The target was a bacterial DUF3850 domain-containing protein, with the sequence: MKTHDLKIASQHFAPVYVGVKTAELRKNDRDYQVGDLLKLREFSDGEYTGHFVIREVTHVTDVGFVAEGYVLLSMIPMNLLEAA

The starting antibody Fv, numbered sequentially along each of its heavy (H:) and light (L:) chains, was: VH: QVQLQQSDAELVKPGASVKISCKASGYTFTLYDMHWVKQKPEQGLEWIGYIVPSDGETKYNEKFKGKATLTADKSSSTAYMQLNSLTSEDSAVYFCKMMPVGYWGQGTTLTVSS VL: DIVMTQSQKFMSTSLGNRVSVTCKASQNAYPFWAWFQQKPGQSPKTLIYSENTRFSGVPDRFTGSGSGTDFTLTINNVQSEDLAEYFCQQSYLPPHTFGGGTKLEIK

This is the structural model for those sequences.
């Protein structure tokens, strides 16, 4: 299981934050695997804002037939701090 | 279960430096940011800054630039705050706080006395 | 800097009542606000974060609500253990700032 630190623009961060955007389109330069974690860090005007979300990859779709080298990452919220 | 265990209370002289530790357990240390907060009696809470343990990025409240230095040790899951050039105005309780989910350390009392 | 104002420094209520603690931000900080409870001699405890998300183990009688600049912590069915000071915080823009606190007394 790997954790990927990724920049995300504010316009895309907002719908991910509220839970309506459940996928990320990314160049597969990180060898994303099911079960990996995405730390999506909001990046605006050349700097990190300090806001972020954590998501778990649940499916990796190869979209190379449309965009070579790209994958669509299906993801769910991952709150490691909600104790059972 | 998440726990943030801070180092013991400090009694120090003006002009000295101190390094307060915050040992994290119960979660993956590099996933969440560590914040530091100052509280003086009869004064409010003040945000000092944060550190991102995964890459060492820091952000400081301008009031604390030059006063506080934030570091993190991934191998020990421990965040540190060094306070320099101490004066009586630095006497306070200092908390570490995990963000965005708000687990707090128990606090470290710093007394700067001549 | 975003100024967080809690206009009521003291509040008094009776067991079983509903009480609302208010906080006003000097500019839009939605949804990046939180509420904390602090009892004498203790560290703060998080009640609500990200506007209305209840922290683990916090009773459902605590609820958070608000809009861009107006934030409210509502305590339903007030219990004796709710005797504490309550603080709001914004984490939208650095420096992150806290309200001045509201002390709740139960009579």

All structures and binding outcomes described here were computed, and none was measured.

For H:S54Y, predicted binding to the target was much lower than that of the starting design. The serine, in CDR-H2, had formed a hydrogen bond with D5 on a target strand, whereas the tyrosine merely rested against that residue. Both side chains carry a hydroxyl, but the ring probably held it too far out to meet the carboxylate. The starting design remained the parent sequence.

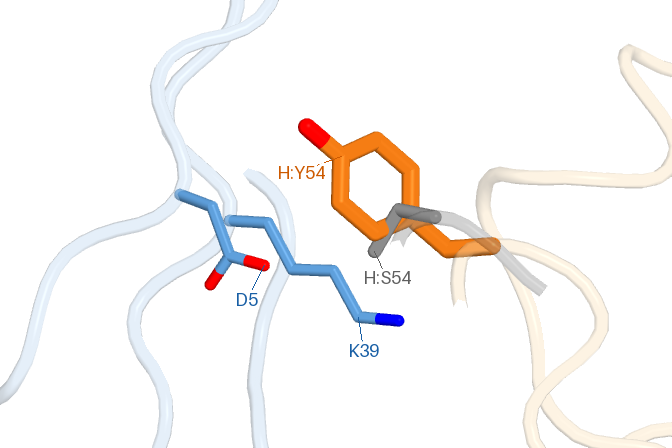
H:S54Y is shown with the old side chain in gray, the new one in orange, and target residues D5 and K39 in blue. Only one of the repeated predictions is pictured each time, with dashes for its possible hydrogen bonds; the text counts only contacts that most of the models share.

The H:T28I+H:M99S variant was predicted to bind the target better and became the parent sequence. In CDR-H1, H:T28 had grazed target L80, and the isoleucine instead brushed target M1 and L37. In CDR-H3, residue H:99 made only marginal contact with target F52 before and after. Elsewhere, H:L31 lost its packing against target L37, as did H:M98 and H:V101 against target L81. These contacts did not explain the gain, and neither substitution was tested alone.

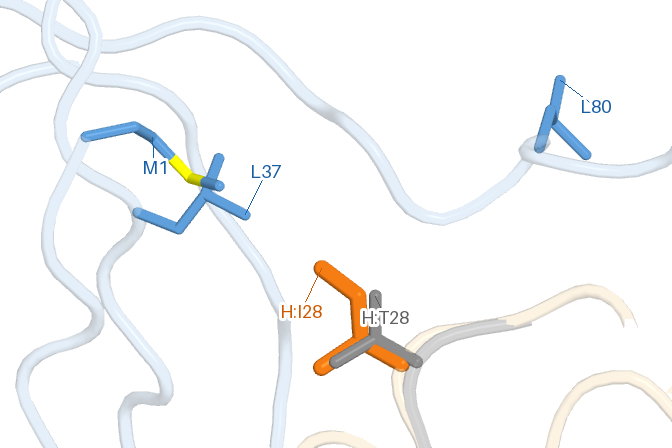
H:T28I is shown with target residues M1, L37 and L80.

The modelled affinity conferred by L:P94F exceeded that of the parent sequence. The CDR-L3 proline had made no consistent contact with the target, while the phenylalanine lay against T49 in a target loop. The larger side chain probably bridged a gap and buried surface that proline could not reach. The substitution was carried forward.

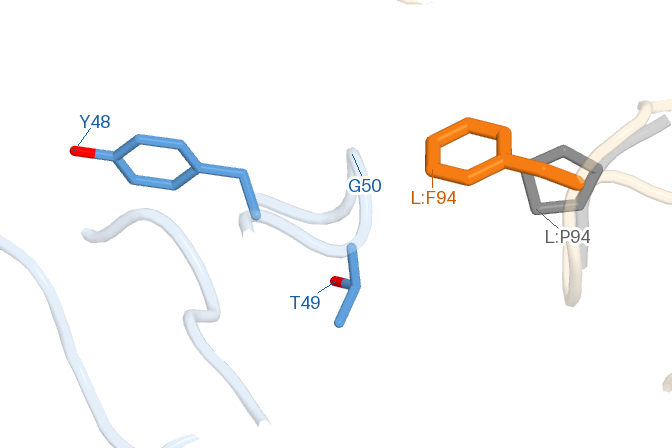
L:P94F is shown with target residues Y48, T49 and G50.

For H:V52T, computed binding held about steady. The CDR-H2 valine had packed against target R41, and the similarly shaped threonine kept that contact while adding a hydrogen bond to the same residue. Polar groups must give up bonds to water in order to pair, which may have cancelled the benefit. The valine was retained.

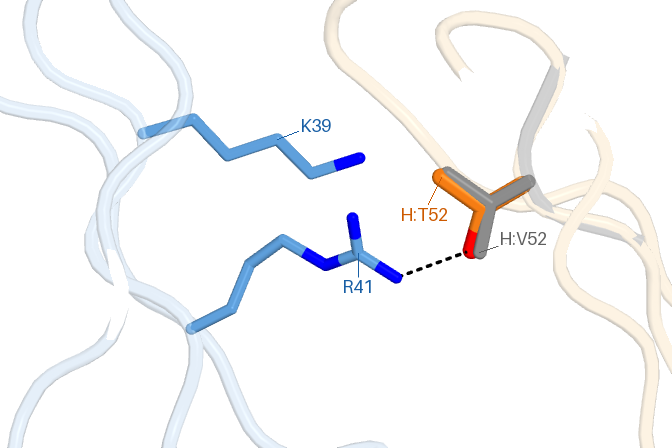
H:V52T is shown with target residues K39 and R41.

The H:Y32H+L:F32S variant was predicted to bind far worse and was discarded. In CDR-H1, the tyrosine had contacted target F52 and L80, but the histidine kept only L80. In CDR-L1, the phenylalanine had rested against target Y17 and H51, whereas the serine scarcely reached H51. Loss of packing between aromatic side chains was a plausible cause, although this variant could not apportion it between the substitutions.

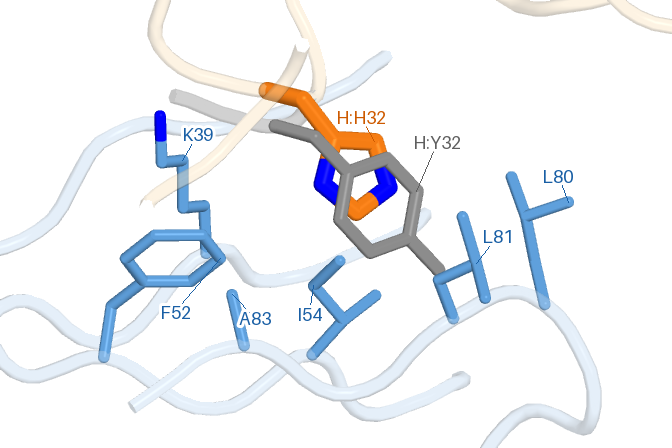
H:Y32H is shown with target residues K39, F52, I54, L80, L81 and A83.

The expected affinity with L:W33I roughly equalled that of the parent sequence. Although this CDR-L1 position adjoined L:F32, neither tryptophan nor isoleucine engaged the target in any sustained way, which probably explained why so large a change in shape mattered so little. The substitution was not kept.

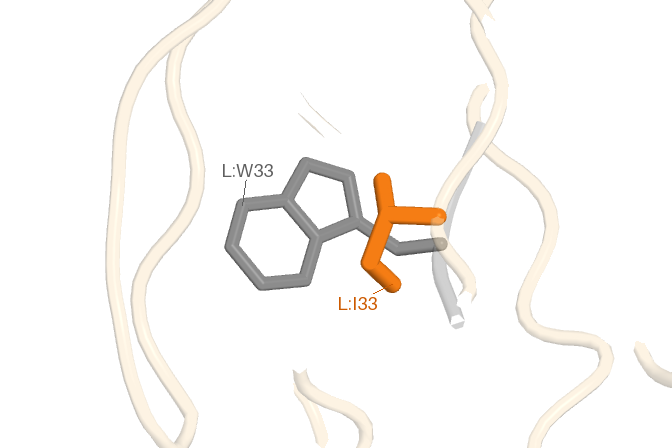
L:W33I is shown with no target residue near enough to be drawn.

For H:D33M+L:S91Q, predicted binding was much lower. H:D33, in CDR-H1, had formed a salt bridge with target K39 and packed against target F52, while L:S91, in CDR-L3, had made a backbone hydrogen bond with target H51. The variant could not be placed reliably on the target, so its new contacts were unknown. Methionine cannot form a salt bridge, and the longer glutamine may have disturbed its loop, but the effects were not separable. Both substitutions were dropped.

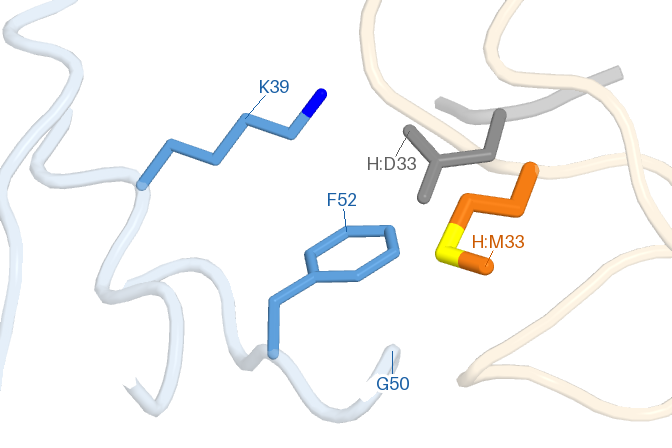
H:D33M is shown with target residues K39, G50 and F52.

The H:T30N variant was computed to bind about as well as the parent sequence. Threonine and asparagine alike only skimmed target K39 from this CDR-H1 position. Exchanging one small polar side chain for another at so marginal a contact apparently changed little, and the threonine stayed.

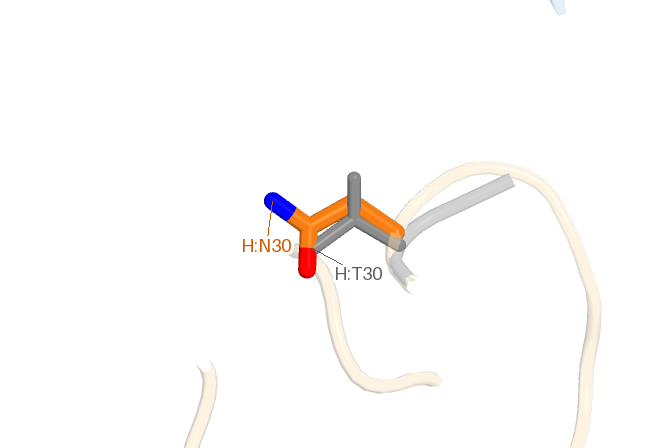
H:T30N is shown with no target residue within drawing range.

The predicted affinity conferred by H:E57Y surpassed that of the parent sequence. Both the old and new CDR-H2 residues packed against Y48 in a target loop, but an aromatic ring probably offered it a broader, less polar surface than glutamate had. Contact with target G50 also passed from H:Y50 to L:F94, so a small adjustment along that loop may have contributed. This variant became the parent sequence.

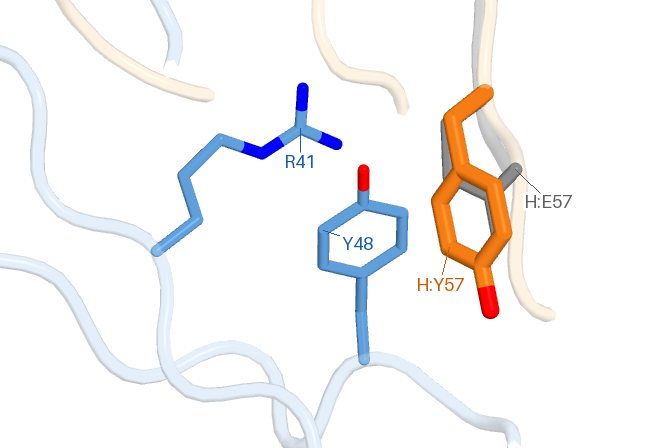
H:E57Y is shown with target residues R41 and Y48.

For L:F55L, modelled binding was essentially unchanged. Neither hydrophobic side chain made a lasting contact with the target from this CDR-L2 position, so there was apparently little to gain or lose. The phenylalanine was retained.

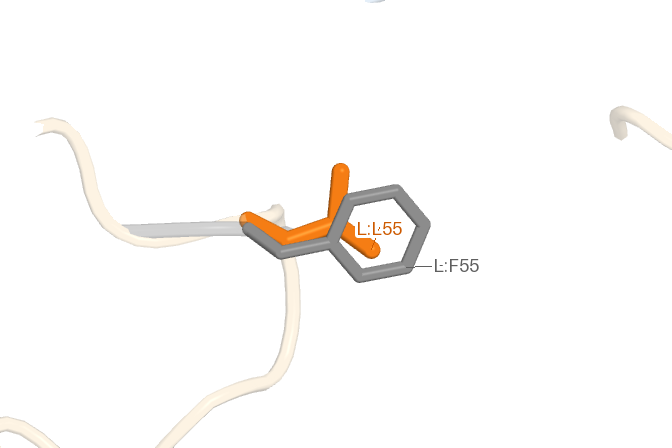
L:F55L is shown with no target residue close enough to appear.

The H:L31K variant was predicted to bind far worse. The CDR-H1 leucine had nestled against target T3, I54 and L80, and the lysine lost this packing, preserving only the backbone hydrogen bond with target K39. The salt bridge from H:D33 moved from target K39 to R41, and H:S54 lost its hydrogen bond to target D5. H:D55 no longer sat near the like charge of that aspartate, and H:Y50 and L:P31 gained packing against target G50 and Y17, respectively, but these changes evidently did not compensate. A positive charge was probably ill suited to a largely nonpolar patch beside a target lysine. The leucine stayed.

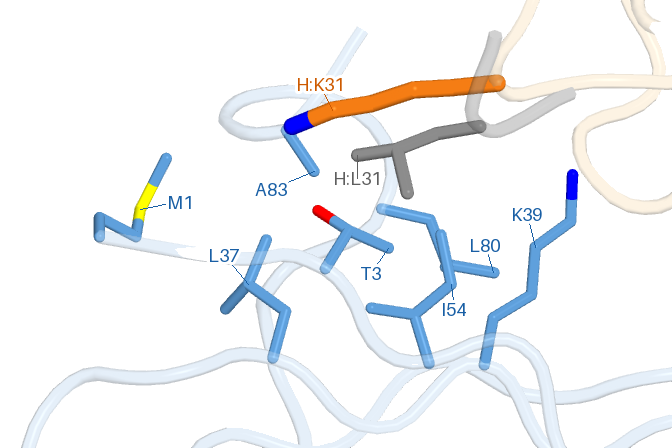
H:L31K is shown with target residues M1, T3, L37, K39, I54, L80 and A83.

The computed affinity conferred by H:D33W+H:D55Y trailed far behind that of the parent sequence. H:D33 had paired with target K39 and lain against target F52, while H:D55, in CDR-H2, had paired with target R41 despite the nearby negative charge of target D5. No dependable binding arrangement emerged for the variant. Replacing both carboxylates with bulky rings removed the means of forming these salt bridges and may also have crowded the interface, though the share of each substitution was unknown. Neither was kept.

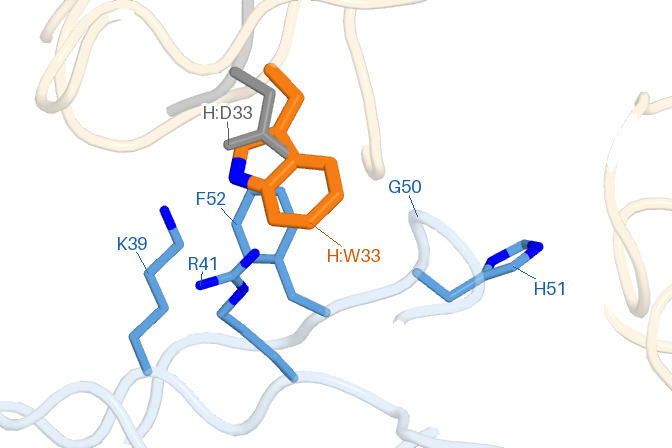
H:D33W is shown with target residues K39, R41, G50, H51 and F52.

For L:A29V, predicted binding stayed about level. This CDR-L1 residue had no persistent contact with the target as either alanine or valine, and the loop appeared to accommodate the extra bulk. The parent sequence was left as it was.

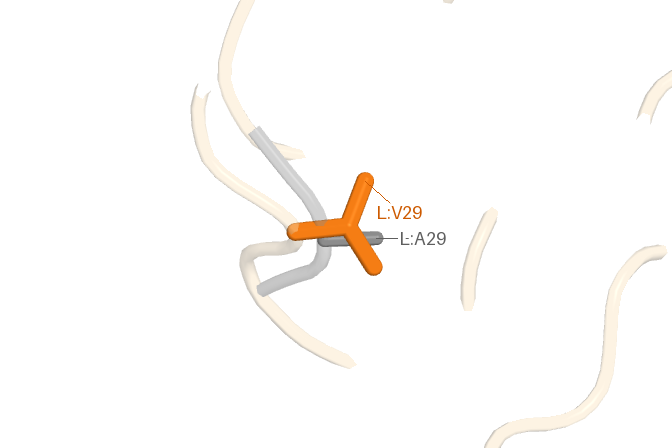
L:A29V is shown with no target residue near enough to be included.

The L:P31Y variant was expected to bind about as well as the parent sequence. The CDR-L1 proline had only grazed Y17 on a target helix, whereas the tyrosine packed against target Y17 and V18. The contacts did not explain why this added packing brought no clear benefit, and the substitution was not adopted.

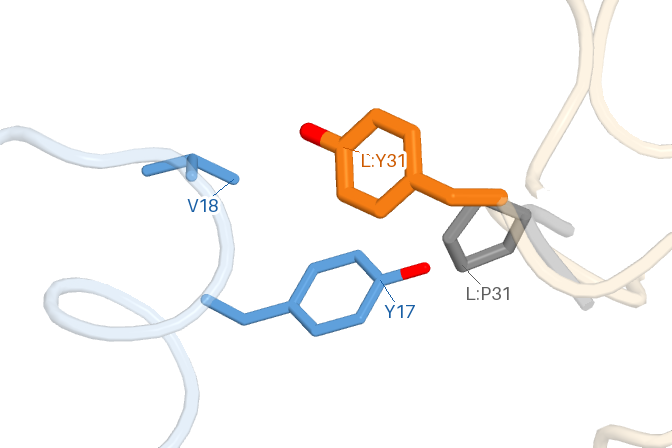
L:P31Y is shown with target residues Y17 and V18.

The modelled affinity with H:Y32S approximately matched that of the parent sequence. The CDR-H1 tyrosine had contacted target F52, I54 and L81, while the serine contacted target L80. H:L31 lost its backbone hydrogen bond with target K39, but H:I28 gained packing against target A83 and H:M98 against target L80, which may have offset the losses. The ring thus seemed dispensable. This cast suspicion on L:F32S in the earlier H:Y32H+L:F32S variant, although both the replacement at H:32 and the parent sequence differed. The tyrosine was retained.

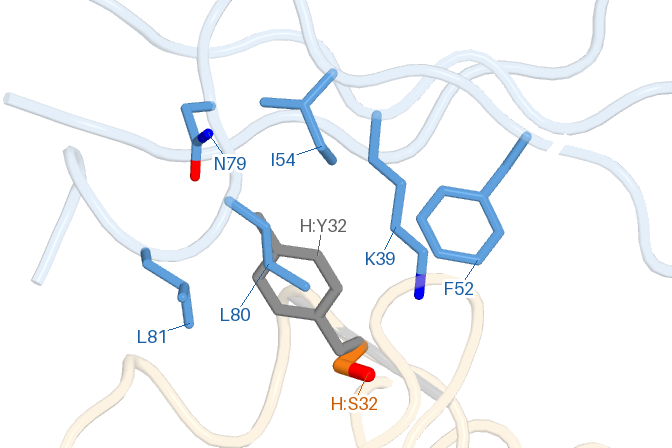
H:Y32S is shown with target residues K39, F52, I54, N79, L80 and L81.

For H:D33F, predicted binding was much lower. The phenylalanine kept this CDR-H1 position's contact with target F52 and packed against target K39 and R41, but the salt bridge to K39 was gone. That lysine gained hydrogen bonds with H:S54 and the backbone of H:T30, while L:F94 lost contact with target G50. Packing and neutral hydrogen bonds apparently could not replace the charge pair, a reading consistent with both double substitutions that had removed H:D33. The aspartate stayed.

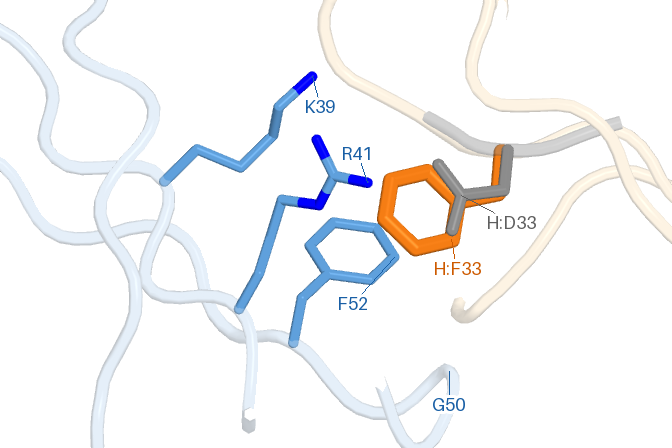
H:D33F is shown with target residues K39, R41, G50 and F52.

The best design overall carried H:T28I+H:E57Y+H:M99S+L:P94F and was predicted to bind far better than the starting design, through a confidently modelled interface. Its sequence was: VH: QVQLQQSDAELVKPGASVKISCKASGYIFTLYDMHWVKQKPEQGLEWIGYIVPSDGYTKYNEKFKGKATLTADKSSSTAYMQLNSLTSEDSAVYFCKMSPVGYWGQGTTLTVSS VL: DIVMTQSQKFMSTSLGNRVSVTCKASQNAYPFWAWFQQKPGQSPKTLIYSENTRFSGVPDRFTGSGSGTDFTLTINNVQSEDLAEYFCQQSYLFPHTFGGGTKLEIK

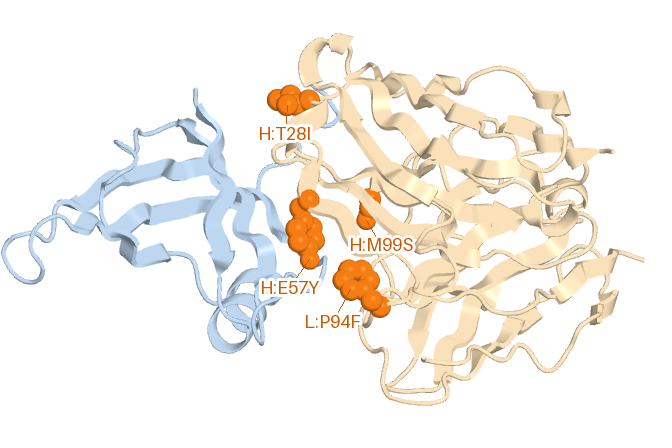
The whole final complex is shown with the target in pale blue, the binder in pale orange, and the side chains that differ from the starting design as orange spheres.

Taken together, the predictions favored a binder that met the charged residues on the target's strands with compact, complementary side chains: aspartate at H:33 for K39 and serine at H:54 for D5. Beside these, they favored a hydrophobic residue, leucine at H:31, against target T3, I54 and L80. Salt bridges from H:D55 to target R41 and from H:K59 to target E47 were also present, although their separate contributions were not established.

Along the target loop from Y48 to G50, the predictions favored aromatic side chains, with tyrosine at H:57 and phenylalanine at L:94 each improving modelled binding. H:I28 and H:S99 were supported only as a pair. An aromatic residue at L:32, against target Y17 and H51, was probably worth preserving. The best design also retained hydrogen bonds from the light chain to those residues and packing from CDR-H3 against target F52 and L81.

The predictions disfavored a positive charge at H:31, a bulky ring at H:54, and nonpolar or aromatic replacements for H:D33. They were largely indifferent to the single substitutions at positions with no target contact before or after, and an added contact, as at H:52 or L:31, was not by itself enough to raise expected affinity.